Minibinder mutants against a fasciclin domain-containing protein

The target was a fasciclin domain-containing protein from Bacteroidota.

Target sequence, possibly a single domain: MSTILQLANADRNLSTLIKGLKASNLEETLNGIGPFTILAPVNLAFGNLTLPDTFDNMIKQSTNNSKLSDILTYHVITGKKLLKDFKDGQKLQTVNGKELAVTVKDGVVRINGAKILSRDRQGSNGVVHSIDAVNLPTP

Starting binder sequence: MKKTKRIRVKLPKPKKENGIRIHSVRLKSGNVLHIILRGNRVLQVRSTKAKVRSYDPKKRIVDVEYEEDQ

Backbone model:
Amino acid sequence: MSTILQLANADRNLSTLIKGLKASNLEETLNGIGPFTILAPVNLAFGNLTLPDTFDNMIKQSTNNSKLSDILTYHVITGKKLLKDFKDGQKLQTVNGKELAVTVKDGVVRINGAKILSRDRQGSNGVVHSIDAVNLPTP
Amino acid sequence: MKKTKRIRVKLPKPKKENGIRIHSVRLKSGNVLHIILRGNRVLQVRSTKAKVRSYDPKKRIVDVEYEEDQ
């Protein structure tokens, strides 16, 4: 059974996320014991970011691994969270230490407004959900 | 029937980067304790109910108090 990292690595729509995980040294963690839940932004979500600098440039600047790690660990939750486990109004504790807010309306689950697109992809050490936007931790 | 337990965990040597890392320990119960790190600092411990009692950064030993059912 594949790890959640292997599941994400096999998904062409998550290639930017994989580059980010490599640059931030999170691969070993996501292949580890777990369980983890990854809220994985699709490639288009990264392309739609309106930052002073592009996400690709953040990846290339190895001295900024801390910023990249902060963003990516904001998308990692400890524990196995299936779609059914997300409740409207729930706060999710992320590995980053900052919370995400869950909203559920008309069967649509949003995490800080980012819509879950693909859900409940279960690996040996957790779950992958893809999302349509990158959540940025506030300073 | 919750029972408070303690564990002392020896952390791996810090890497040079300042990114967030996770060190995970499987407990005898089968539950997993996640220790969230940045450099030589412990940021958080995640489990059902867990807290850091103390951390000795010289010895890299974190003392964690946690609750388990049973």
């Amino acid at each position: 059974m594949s790890t959640i990292l292997q599941l994400a690595n096999a998904d062409r729509n998550l290639s930017t996320l994989i580059k980010g995980l490599k640059a931030s040294n999170l691969e070993e963690t996501l292949n580890g014991i777990g369980p983890f839940t990854i809220l994985a932004p699709v490639n288009l979500a990264f392309g739609n970011l309106t930052l002073p600098d592009t996400f690709d440039n953040m990846i290339k600047q190895s001295t900024n691994n801390s910023k990249l790690s902060d963003i990516l660990t904001y998308h990692v939750i400890t524990g196995k969270k299936l779609l059914k486990d997300f409740k409207d109004g729930q706060k999710l504790q992320t590995v980053n230490g900052k919370e995400l807010a869950v909203t559920v309306k008309d069967g649509v689950v949003r995490i800080n407004g980012a819509k879950i697109l693909s859900r409940d992809r279960q690996g040996s050490n957790g779950v992958v959900h893809s999302i349509d936007a990158v959540n940025l931790p506030t300073p | 029937m919750k029972k408070t337990k303690r564990i002392r965990v020896k952390l791996p040597k810090p890497k040079k980067e300042n990114g967030i890392r996770i060190h995970s320990v499987r407990l005898k119960s089968g539950n997993v304790l996640h220790i969230i790190l940045r450099g030589n600092r412990v940021l958080q411990v995640r489990s059902t109910k867990a807290k850091v009692r103390s951390y000795d950064p010289k010895k890299r030993i974190v003392d964690v108090e946690y609750e388990e059912d049973q």

All structures and binding effects were computed, not measured, and may be mistaken.

1. N18E put a negative charge in a loop of the starting binder, the first template, whose placement on the target was too uncertain to assign contacts. Predicted affinity was essentially unchanged. The mutant had no reliable placement either and was not kept.

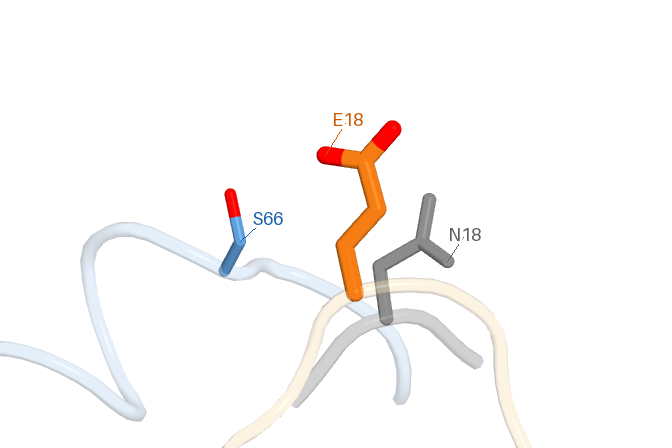
N18E near target Ser66, with the old side chain gray, the new one orange and the target blue. Only one of the repeated predictions is pictured each time, with dashes for its possible hydrogen bonds; the text counts only contacts that most of the models share.

2. G19N in the same loop was combined with I36M and R38E in the third strand and Q44I in the fourth, all without assignable contacts. The mutant scored below the template and was dropped. Its docking remained uncertain, so no contact explained the decline.

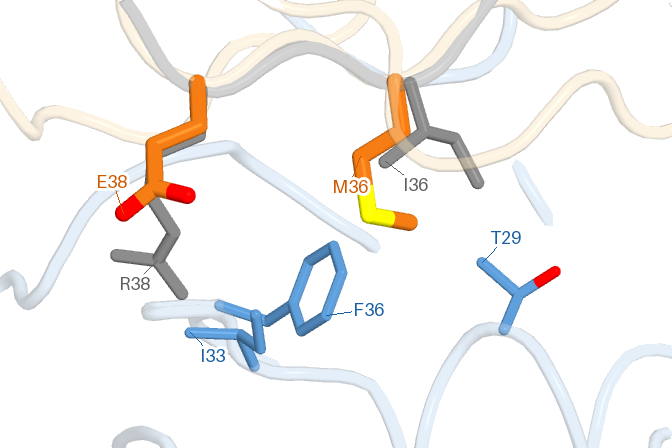
I36M and R38E with target Thr29, Ile33 and Phe36, the old binder overlaid on the new pose.

3. R46T exchanged a long, positive fourth-strand side chain, whose partners were unknown, for a short, neutral one. The replacement was predicted to leave binding about the same. Threonine generally suits strands, but no clear binding mode emerged, and the template stayed.

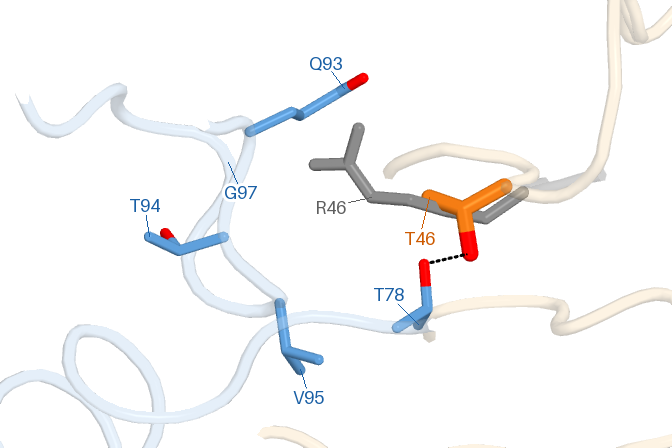
R46T with target Thr78, Gln93, Thr94, Val95 and Gly97.

4. R38H replaced binder Arg38, which had no established partner, with a shorter, mostly uncharged histidine. Predicted affinity fell, and the arginine was retained. The interface was still unresolved, but this single replacement suggested that length or positive charge mattered here.

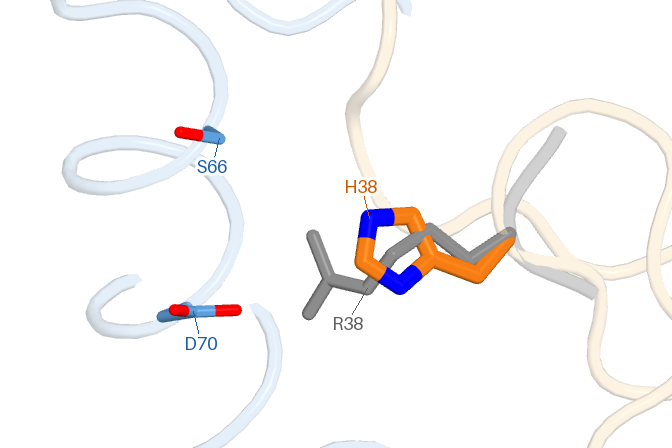
R38H with target Ser66 and Asp70.

5. E17S and G19A altered the loop, while H34Y and R46L altered the third and fourth strands; none of the old residues had defined contacts. The mutant scored about level with the template and was set aside. Without a dependable complex, neutral replacements could not be distinguished from offsetting ones.

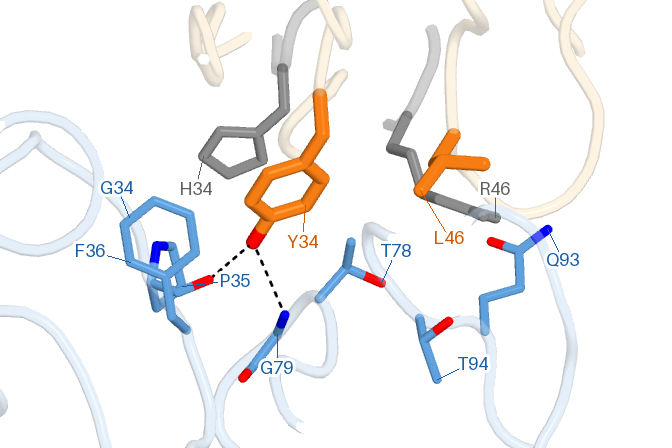
H34Y and R46L with target residues including Gly34, Phe36, Thr78 and Gln93.

6. I20H put a polar ring in place of a second-strand isoleucine whose contacts were likewise undetermined. Predicted affinity held steady. The binder still had no settled position, and the replacement was not adopted.

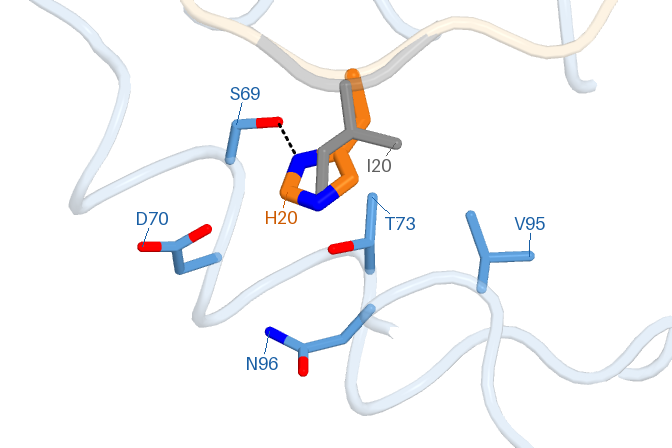
I20H with target Ser69, Asp70, Thr73, Val95 and Asn96.

7. Q44R lengthened a fourth-strand side chain with no known partner and gave it a positive charge. This was predicted to strengthen binding, and the mutant became the template. In a now well-defined complex, binder Arg44 hydrogen-bonded to the backbone of target Val95 and Asn96 and rested against Gly97. Arginine probably reached backbone carbonyls that the shorter glutamine could not.

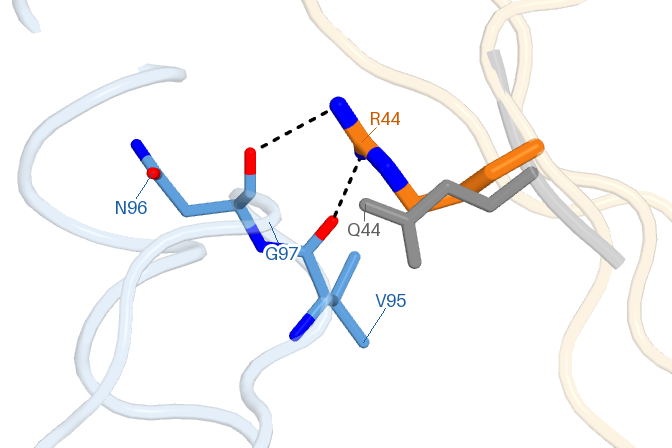
Q44R with target Val95, Asn96 and Gly97.

8. G19L was paired with R38Y. Binder Gly19 had grazed target Asn65, Ser66 and Ser69, while binder Arg38 had a hydrogen bond to target Ser66 and a salt bridge with Asp70. The pair underperformed in silico and was discarded. Docking became uncertain again, plausibly because tyrosine could not supply the salt bridge, although the replacements were not separated.

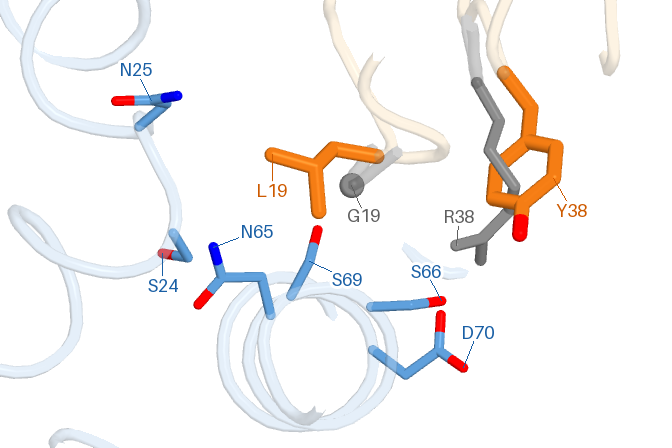
G19L and R38Y with target Ser24, Asn25, Asn65, Ser66, Ser69 and Asp70.

9. N18E and G19L came with S47G and T48E in another loop. Binder Asn18 had brushed target Ser66, and binder Gly19 had skimmed target Asn65, Ser66 and Ser69; the other two positions had no persistent contact. Predicted affinity rose sharply, and all four replacements entered the template. Binder Glu18 lay against target Asn65 and Ser66, and binder Leu19 against target Ser24 and Asn65, while binder Gly47 and Glu48 remained unengaged. The larger side chains probably filled space beside the target's helices, though no single replacement could be credited.

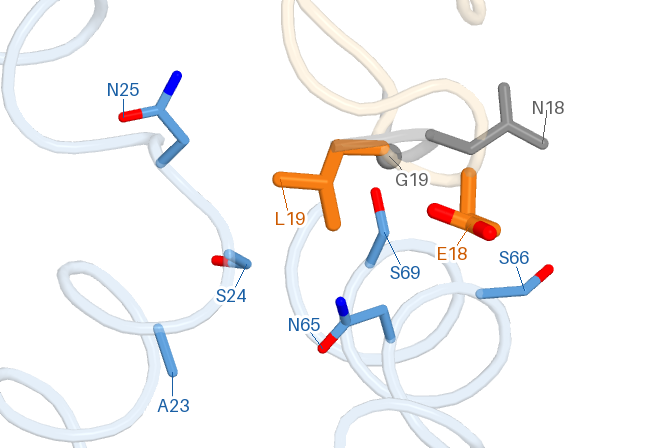
G19L and N18E with target Ala23, Ser24, Asn25, Asn65, Ser66 and Ser69.

10. E18D shortened the side chain lying against target Asn65 and Ser66, and I36Y enlarged the one touching target Val95. Together they were predicted to destabilize the complex severely, and neither was kept. The mutant could not be placed reliably. Aspartate may have lacked reach, or tyrosine may have crowded a close hydrophobic contact.

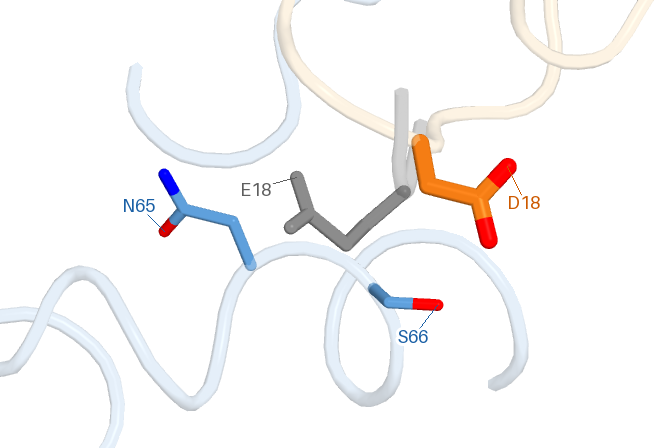
E18D with target Asn65 and Ser66.

11. K16G, E18N, R44Q and E48G were made together. Binder Lys16 had grazed target Asn65, binder Glu18 had met target Asn65 and Ser66, and binder Arg44 had held the target's Val95 to Gly97 stretch; binder Glu48 had no lasting partner. The mutant scored below the template, which stayed. Binder Asn18 retained only target Ser66, binder Gln44 merely brushed target Gln93, and neither glycine engaged. Binder Arg46 also lost target Thr78. Shorter side chains at positions 18 and 44 likely loosened two parts of the interface.

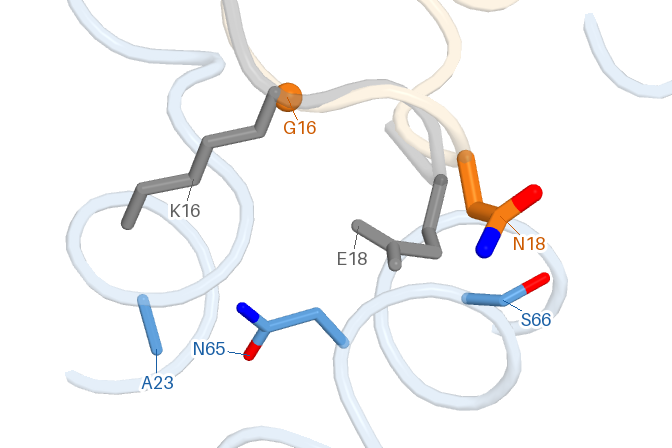
E18N and K16G with target Ala23, Asn65 and Ser66.

12. R41K and V42I were conservative replacements at fourth-strand positions without sustained target contact. The mutant outperformed the template in silico and took its place. Neither new residue engaged the target, but binder Leu19 gained a contact with target Asn25. Direct contacts did not explain the gain; a subtle adjustment of the binder's sheet was one possibility.

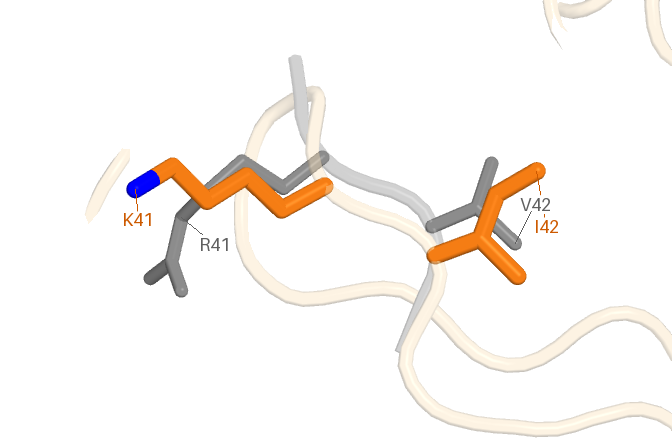
R41K and V42I, with no target residue near enough to draw.

13. L19G removed the side chain nestled against target Ser24, Asn25 and Asn65, and E48L changed a loop residue with no regular partner. Predicted affinity fell, so the template was retained. Binder Gly19 only skimmed target Ser66 and Ser69, and binder Leu48 stayed unengaged. Binder Glu17 gained a hydrogen bond and packing with target Asn25, but binder Glu18 lost its hydrogen bond to target Asn65 and its packing there and at Ser66. Leucine had apparently both filled space and positioned its neighbor.

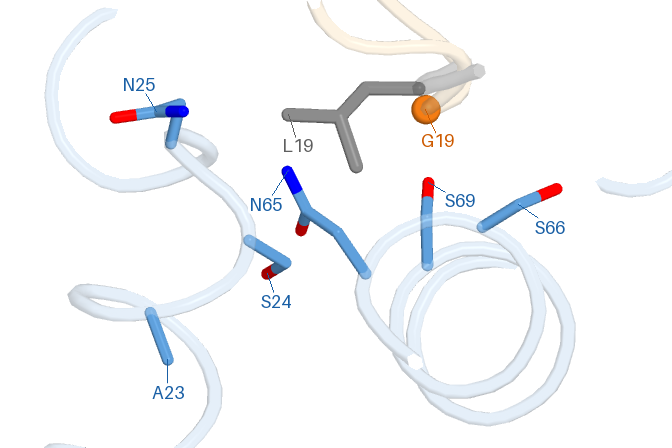
L19G with target Ala23, Ser24, Asn25, Asn65, Ser66 and Ser69.

14. L19M made the side chain beside target Ser24, Asn25 and Asn65 more flexible, while H34Q removed a ring resting on target Gly34, Phe36 and Thr78. The mutant scored far below the template and was dropped. No credible binding arrangement remained. Glutamine may have been a poor substitute for a flat ring beside phenylalanine, though methionine could also have contributed.

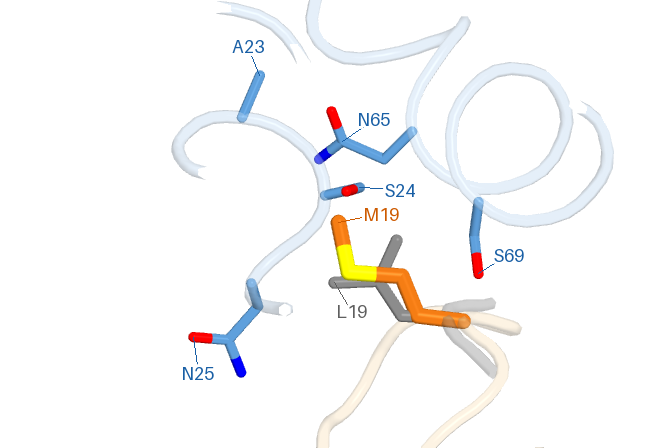
L19M with target Ala23, Ser24, Asn25, Asn65 and Ser69.

15. E18D was combined with I22R. Binder Glu18 had hydrogen-bonded to target Asn65 and touched Ser66, and binder Ile22 had sat among target Thr29, Phe36 and Val95. The pair was predicted to weaken binding greatly and was not carried forward. The complex became ill-defined. A charge in that largely nonpolar patch was probably costly, but E18D was shared with mutant 10 and could have contributed to both large losses.

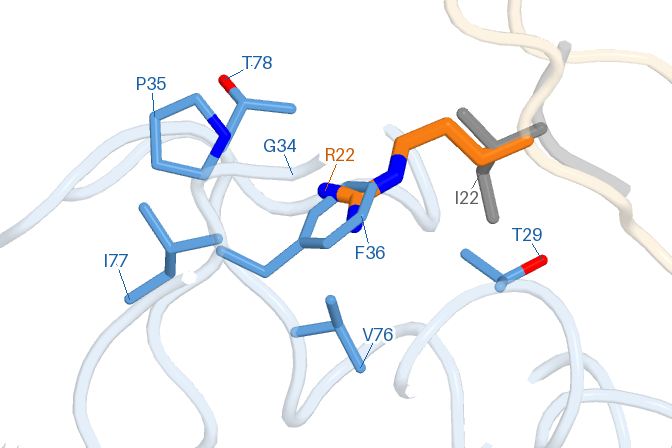
I22R with target residues including Thr29, Phe36 and Thr78, the mutant overlaid on the template's pose.

16. K59A trimmed a loop lysine that had no stable contact with the target. Predicted affinity stayed about the same, and the template was kept. Alanine found no partner either, consistent with a position outside the interface.

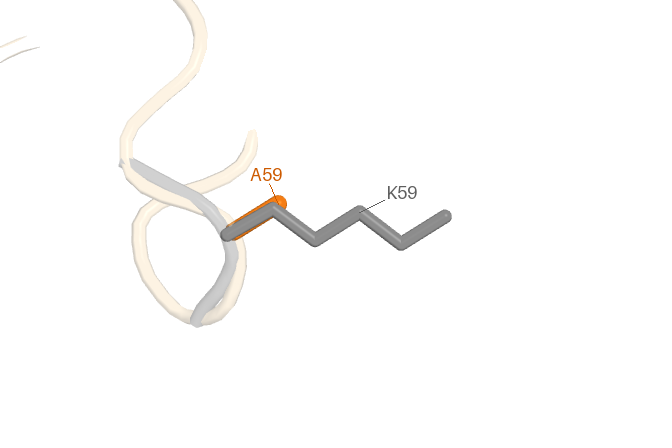
K59A, with no target residue within drawing distance.

17. E18N, L19M, R44Q and K59A were combined. Binder Glu18 had engaged target Asn65 and Ser66, and binder Leu19 target Ser24, Asn25 and Asn65. In this template binder Arg44 simply leaned on target Gly97, and binder Lys59 was free. The mutant underperformed in silico and was discarded. Binder Asn18 made a backbone hydrogen bond with target Ser66, binder Met19 kept leucine's partners and added target Ser69, binder Gln44 grazed target Gln93, and binder Ala59 stayed free. E18N and R44Q, shared with mutant 11, were the likeliest causes. Methionine's fit here also pointed toward H34Q as the larger problem in mutant 14.

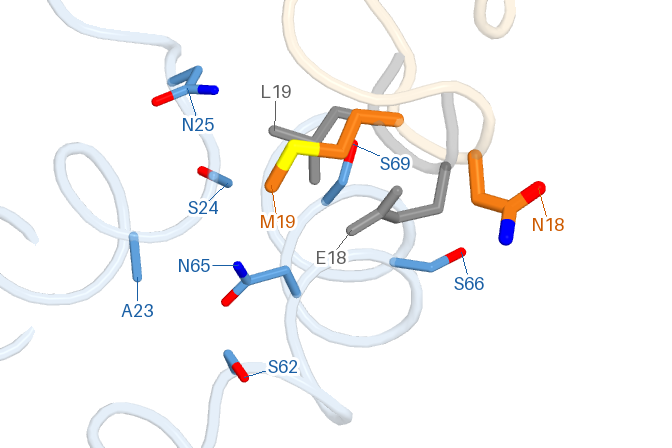
L19M and E18N with target Ala23, Ser24, Asn25, Ser62, Asn65, Ser66 and Ser69.

The best design was mutant 12, carrying N18E, G19L, R41K, V42I, Q44R, S47G and T48E. It scored far above the starting binder and had a confidently modelled interface.

Final binder sequence: MKKTKRIRVKLPKPKKEELIRIHSVRLKSGNVLHIILRGNKILRVRGEKAKVRSYDPKKRIVDVEYEEDQ

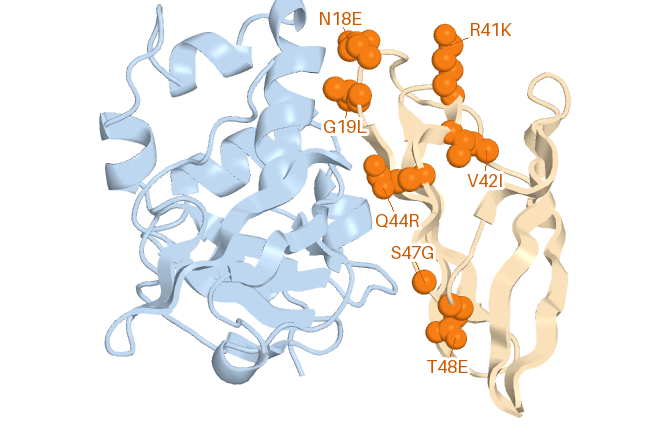
The whole final complex, with the target pale blue, the binder pale orange and side chains that differ from the start as orange spheres.

The predictions favored a binder with a nonpolar strand surface bordered by long polar side chains. Binder Ile22 met target Thr29, Phe36 and Val95, binder Ile36 also covered target Val95, and the ring of binder His34 lay against target Gly34, Phe36 and Thr78. Binder Ser24 and Val32 extended this surface to target Ile33, while binder Ile20 touched target Thr73 and made a backbone hydrogen bond with Ser69.

Among the charged residues, binder Arg38 paired with target Asp70 and Ser66, binder Lys15 formed a salt bridge with target Glu28, and binder Arg46 rested on target Thr78. Arginine at binder position 44, reaching target Gly97, was the only gain isolated by a single replacement. In the binder loop, the predictions favored glutamate at 18 together with a bulky nonpolar residue such as leucine at 19, both against target Asn65.

They argued against replacing binder Arg38 or shortening the side chains at 18, 19 and 44. Charge at 22, a large aromatic at 36 and loss of the ring at 34 also looked best avoided, although each was seen only alongside another replacement.